# Shaping a minibinder against a YafO family toxin

Our target is a type II toxin-antitoxin system YafO family toxin from Photobacterium: MPDDIRIISTKPFRDSFTDDVARDSVKESFLEYKTTNNNIQDGWIFGRDVPYHRPNAVLQAEMQHVHLLTVDSYNEDKQQYNNTSDYHLAYCFNDDQSIYCLLDMLTHEDTESMDIMLNLAELAERFKTHF

Our starting binder has 81 residues: NEELEEMKEAAEEVFDSLLEAGRVVKHELEEEYEESGSRSALSAVIDFSTLAMKILLGIRKFIRQLEEEIEEENEGDSDDN

Two binder helices face the site. One side offers target residues Ser16 to Val26, the other a loop carrying Thr70, Val71 and Asp72, with Trp44 and Tyr87 along the edges. Swapped residues are always the binder's, and their contact partners the target's. Each variant starts from the best design so far, the incumbent. All structures and binding effects here come from computation, not measurement.

## 1. L51W+M53V+L56G

Leu51 rests against target Val21 and Ala22, Met53 against Thr70 and Val71, and Leu56 grazes Val71. The calculation disfavors this variant. It finds no reliable placement, perhaps because two side chains beside Val71 shrink.

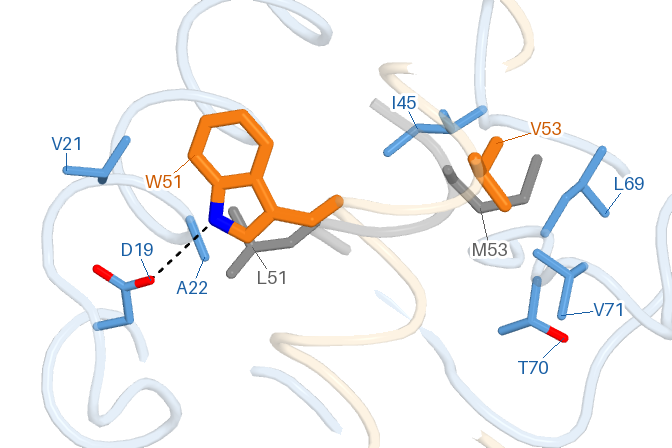
M53V and L51W near target Val21, Ala22 and Val71, with old side chains gray, new ones orange and target residues blue. Throughout, dashed lines are the polar contacts of just the one model drawn; a bond that most other predictions lack is treated as absent in the text.

## 2. R23F+D47H

Arg23 hydrogen-bonds to the target backbone at Val71, and Asp47 does so at Thr18 and Asp19. We expect a weaker binder. Its position is uncertain, plausibly because those bonds are lost.

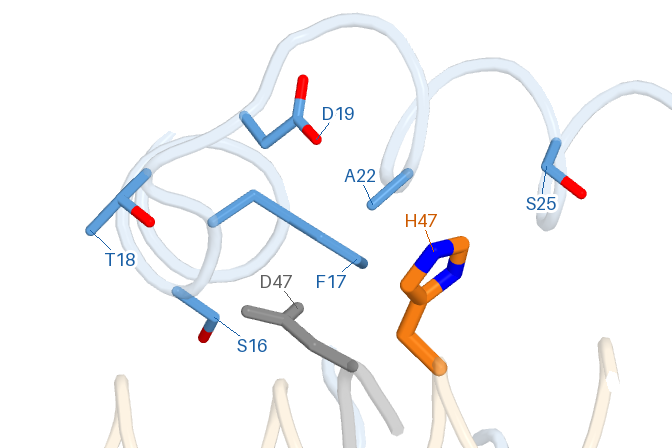
D47H beside target Thr18 and Asp19.

## 3. L19E+L51S+K61N

Leu19 touches target Val71, Leu51 covers Val21 and Ala22, and Lys61 brushes Asp42. These swaps are expected to hurt. No dependable arrangement emerges; polar replacements may suit the leucines' greasy partners poorly.

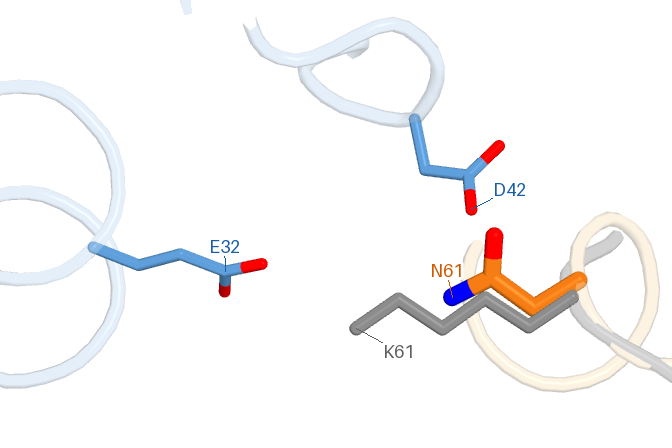
K61N near target Glu32 and Asp42, with the variant laid onto the earlier design's pose.

## 4. S49N+K54V

Ser49 sits against target Thr70, while Lys54 hardly reaches Ser25. The calculation strongly favors this pair, making it our incumbent. Asn49 adds hydrogen bonds to the backbone of Leu69 and Val71, while Val54 stays peripheral. The amide's extra reach probably helps, though neither swap is tested alone.

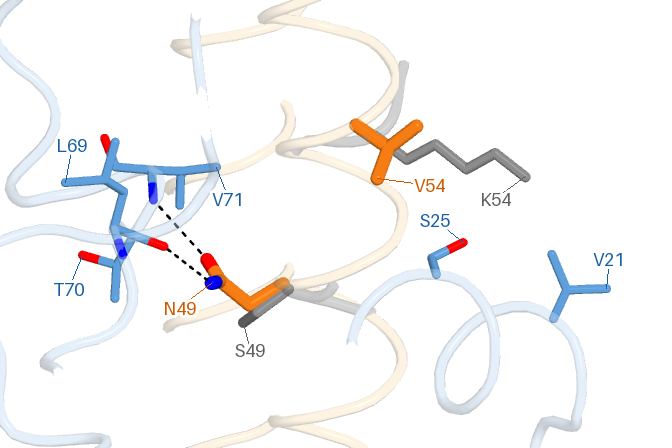
S49N and K54V with target Ser25, Leu69 and Val71.

## 5. K26R+I46V+A52R

Lys26 forms a salt bridge with target Asp72, Ile46 meets Phe17 and Met105, and Ala52 skims Val71. A much weaker binder is expected. Both new arginines pair with Asp72, but binder Arg23 loses its hold on Val71, suggesting crowding around the loop.

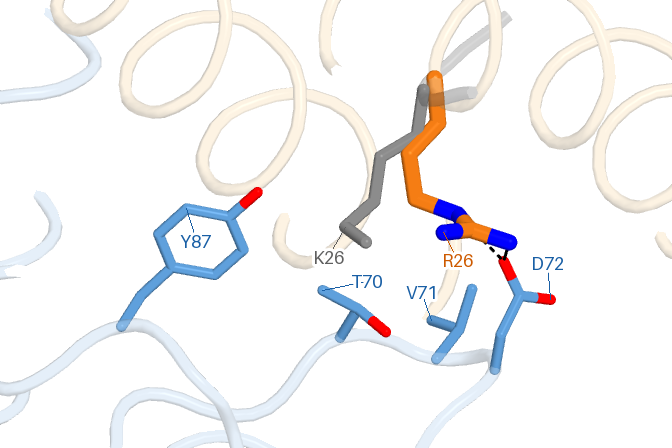
K26R beside target Val71 and Asp72.

## 6. K26L+M53W

Lys26 pairs with target Asp72, and Met53 nestles among Leu69, Thr70, Val71 and Tyr74. This variant is disfavored. Trp53 reaches Trp44 and Ile45 and bonds to Leu69's backbone, while Leu26 gives up the salt bridge. The added contacts may not repay leaving Asp72 without that polar partner.

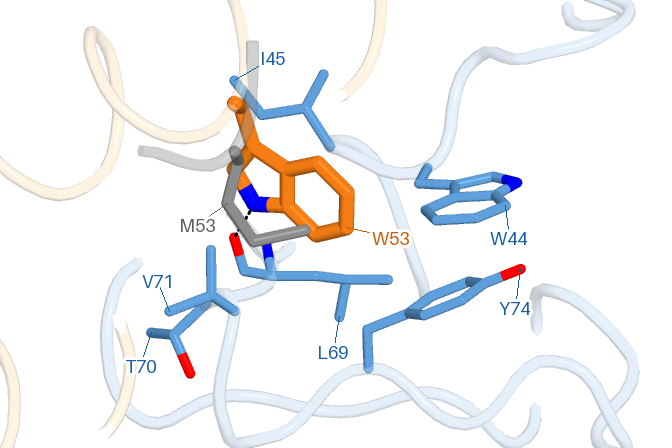
M53W among target Trp44, Ile45, Leu69 and Tyr74.

## 7. K26N+R39N+L42Q

Lys26 and Arg39 form salt bridges with target Asp72 and Asp110, respectively, and Leu42 touches Thr107. We expect a stronger binder, and carry all three swaps forward. Asn26 hydrogen-bonds to Asp72, the other two largely disengage, and binder Asn49 loses its Leu69 bond. These contacts don't readily explain the gain.

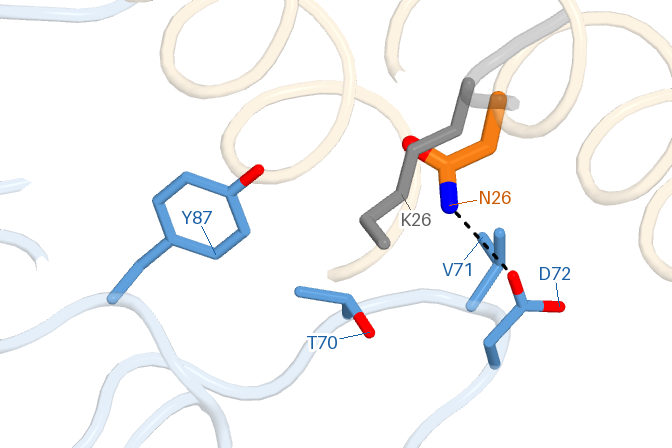
K26N beside target Val71 and Asp72.

## 8. Q42L+T50I

Gln42 lightly brushes target Thr107, while Thr50 meets Ala22 and Val26. The calculation sees little difference, so the incumbent stays. Leu42 contacts Tyr87 and Thr107, and Ile50 adds Phe17, but binder Ser43 and Ile46 each lose a contact, possibly an even trade.

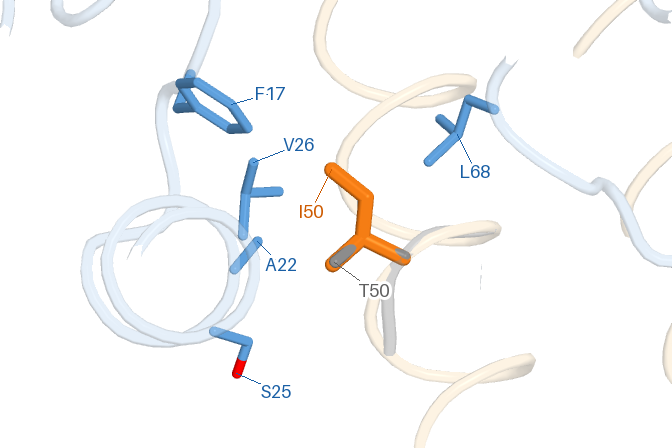
T50I among target Phe17, Ala22 and Val26.

## 9. S43Y+L51K+R64K

Ser43 bonds to target Ser16's backbone, Leu51 covers Val21 and Ala22, and Arg64 has no regular partner. The swaps are expected to hurt badly. Lys51 gains a salt bridge to Asp19, but Tyr43 lacks serine's bond and binder Asp47 loses its own to Asp19. Disturbed backbone bonding is a likely cost.

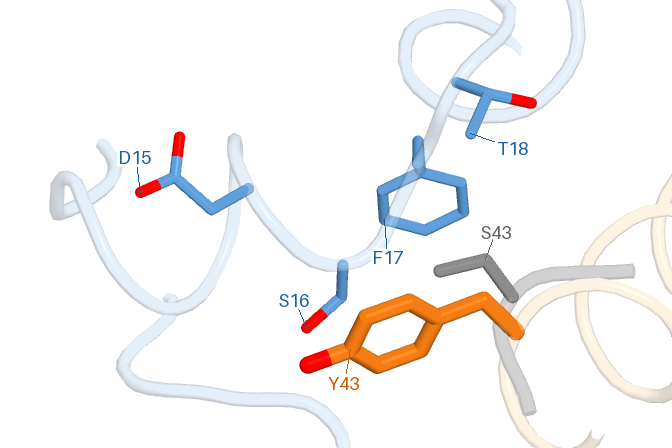
S43Y beside target Ser16 and Phe17.

## 10. G22I+S43Y

Gly22 just reaches target Val71, and Ser43 tucks against Ser16 and Phe17. This pair is strongly disfavored, with no trustworthy binding geometry. Tyrosine again looks too bulky, although Ile22 could also obstruct the fit.

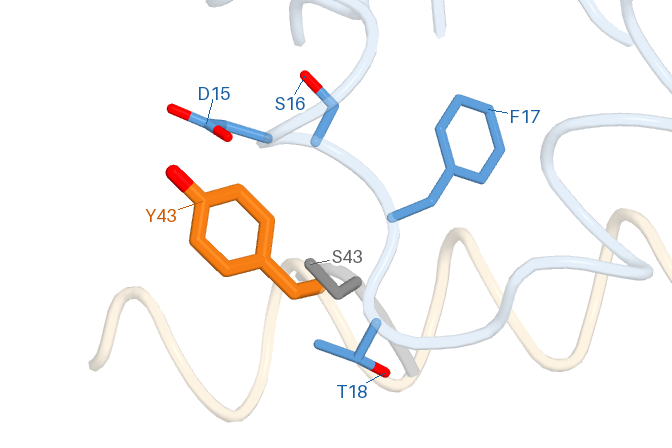
S43Y near target Asp15 through Thr18.

## 11. N49E+A52V

Asn49 bonds to the backbone of target Val71, a residue Ala52 skims. We expect much weaker binding. Glu49 keeps that bond and Val52 leans on Val71, but binder Asn26 loses its Asp72 bond. An added negative charge may be unwelcome near this acidic loop.

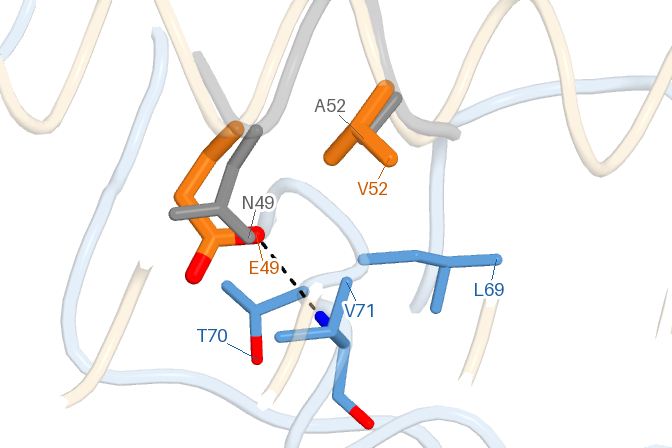
N49E and A52V against target Leu69, Thr70 and Val71.

## 12. N26H+N49S+S78E

Asn26 and Asn49 hydrogen-bond to target Asp72 and Val71, respectively; Ser78 makes no lasting contact. The calculation heavily disfavors the change. His26 and Ser49 still touch the loop, but both bonds disappear. A new bond from binder His27 to Asp72 apparently cannot compensate.

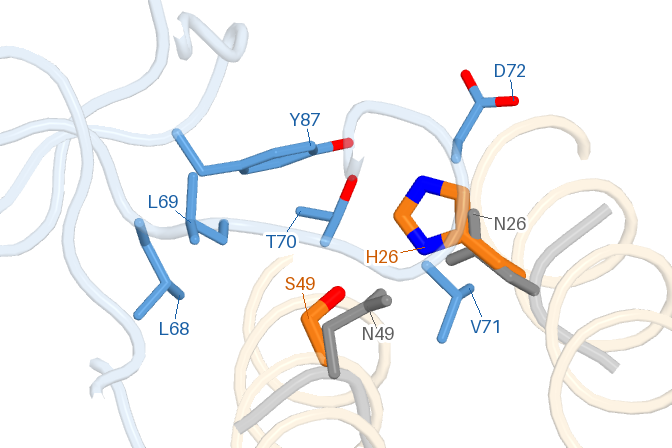
N26H and N49S along target Thr70, Val71 and Asp72.

## 13. E30T+V45T+L56E

Glu30 lies near the similarly charged target Asp72, Val45 touches Tyr87, and Leu56 grazes Val71. This combination is expected to hurt greatly. The binder cannot be placed reliably; making two hydrophobic positions polar may outweigh any relief from repulsion.

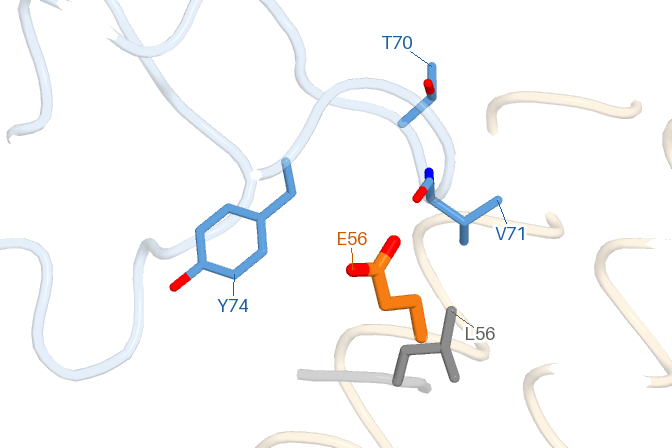
L56E near target Val71 and Tyr74.

## 14. N49Q+L51N+L57R

Asn49 holds target Val71's backbone, Leu51 covers Val21 and Ala22, and Leu57 meets Trp44, Ile45 and Tyr74. A far weaker binder is expected. Gln49 keeps the bond, Asn51 bonds to Asp19, and Arg57 pairs with Glu32. Losing the leucines' contacts with Val21 and Tyr74 may cost more than these polar links return.

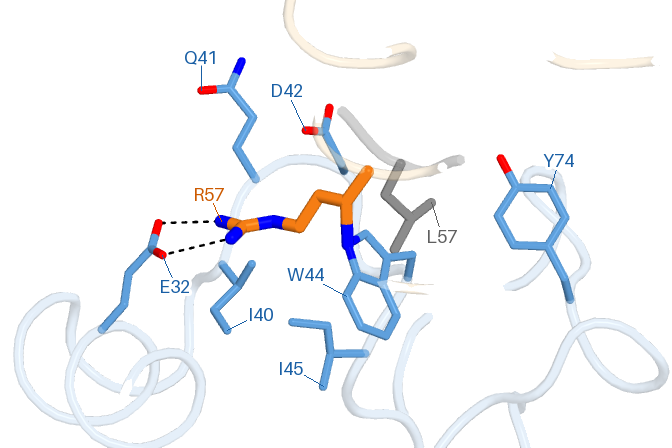
L57R among target Glu32, Trp44, Ile45 and Tyr74.

## 15. D47M+L51Y+V54I

Asp47 bonds to target Thr18 and Asp19, Leu51 lies over Val21 and Ala22, and Val54 brushes Ser25. The calculation disfavors this set. Met47 keeps some contact but forfeits aspartate's hydrogen bonds. Tyr51 bonds to Asp19 and Ala22, perhaps compensating only partly.

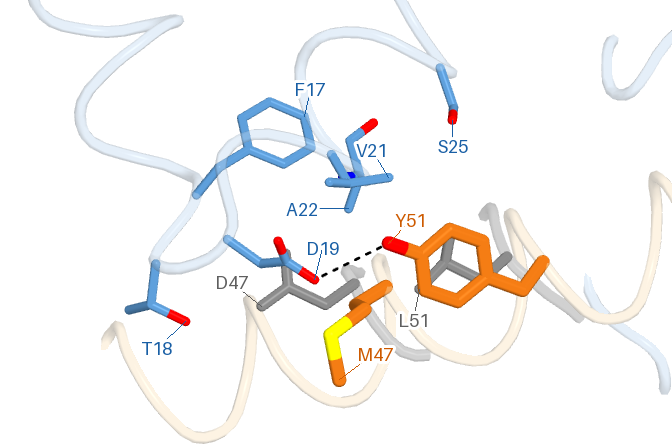
L51Y and D47M beside target Thr18, Asp19 and Ala22.

## 16. N26D+E30D+Y33F

Asn26 bonds to target Asp72, Glu30 sits near it, and Tyr33 skims Tyr87 and Thr107. The swaps are expected to hurt. Phe33 settles against Thr107 and Asp30 withdraws from Asp72, but Asp26 trades a hydrogen bond for like-charge repulsion, the likeliest penalty.

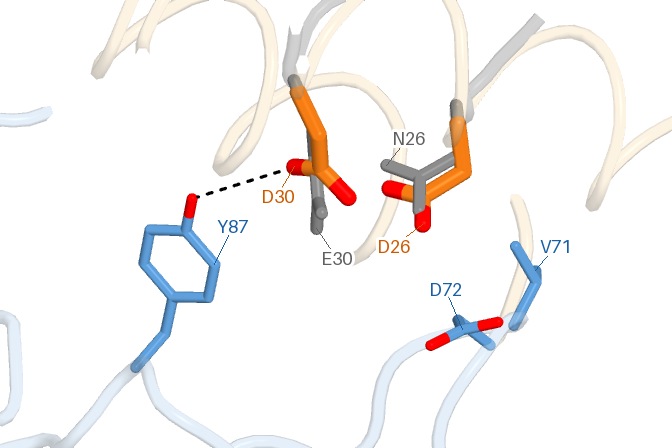
N26D and E30D near target Asp72 and Tyr87.

## 17. D47Q+N49F

Asp47 and Asn49 grip target backbone on either side of the site. This variant is strongly disfavored. No convincing complex emerges, plausibly because both grips are disturbed; phenylalanine's ring cannot replace an amide's hydrogen bond.

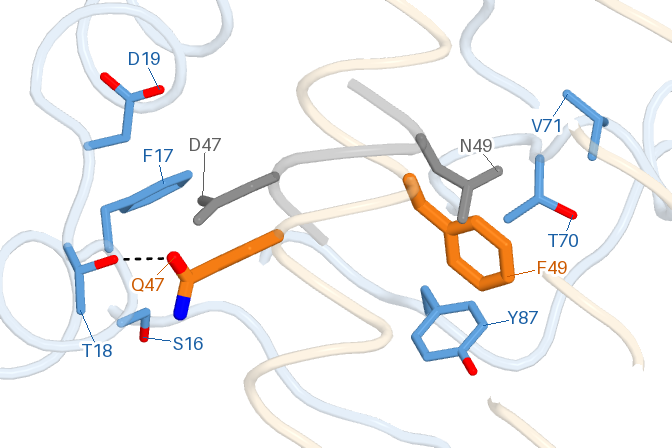
D47Q and N49F with target Thr18, Asp19 and Val71.

## 18. R23K+I46D+R64Y

Arg23 bonds to target Val71's backbone, Ile46 fits among Phe17, Tyr87 and Met105, and Arg64 remains unpartnered. We expect a much weaker binder. Its placement is unresolved, but putting aspartate in a hydrophobic patch is probably costly.

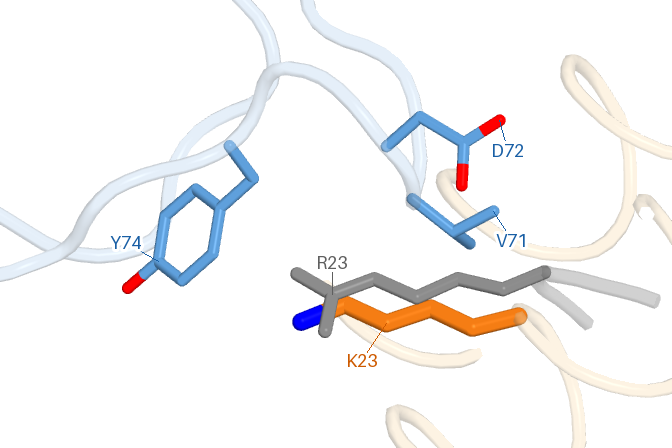
R23K near target Val71, Asp72 and Tyr74.

## What this target wants

The best design carries K26N+R39N+L42Q+S49N+K54V, from variants 4 and 7, and is expected to be a far stronger binder than the start: NEELEEMKEAAEEVFDSLLEAGRVVNHELEEEYEESGSNSAQSAVIDFNTLAMVILLGIRKFIRQLEEEIEEENEGDSDDN

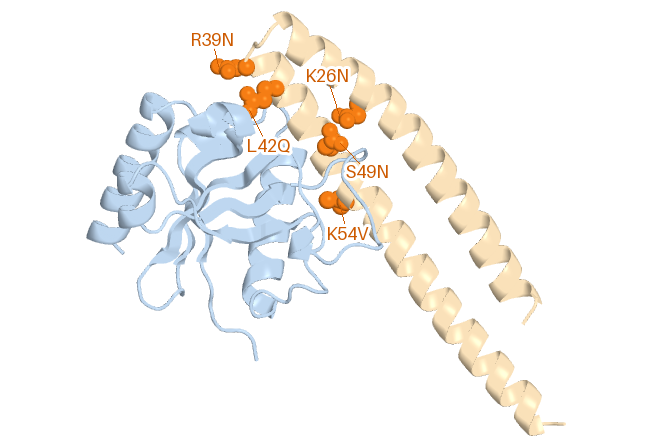
The final complex, with the target pale blue, the binder pale orange and side chains changed from the start as orange spheres.

So what do the predictions favor? First, hydrogen bonds to the target's backbone: binder Ser43 to Ser16, Asp47 to Thr18 and Asp19, and Arg23 and Asn49 to Val71. They also favor designs with compact, neutral amides at binder positions 26 and 49, with Asn26 meeting target Asp72.

Second, they favor hydrophobic side chains around those bonds: binder Leu19 and Met53 on the Val71 loop, Val45 and Ile46 by Tyr87, Leu51 over Val21 and Ala22, and Leu57 against Trp44 and Tyr74.

They disfavor variants with bulk at binder position 43, acids at 26, 46 or 49, replacements for Asp47, or polar substitutes for the interface leucines. Because the swaps come in groups, these individual preferences remain inferences. Across them, the predictions favor preserving backbone bonds and hydrophobic fit over simply adding salt bridges.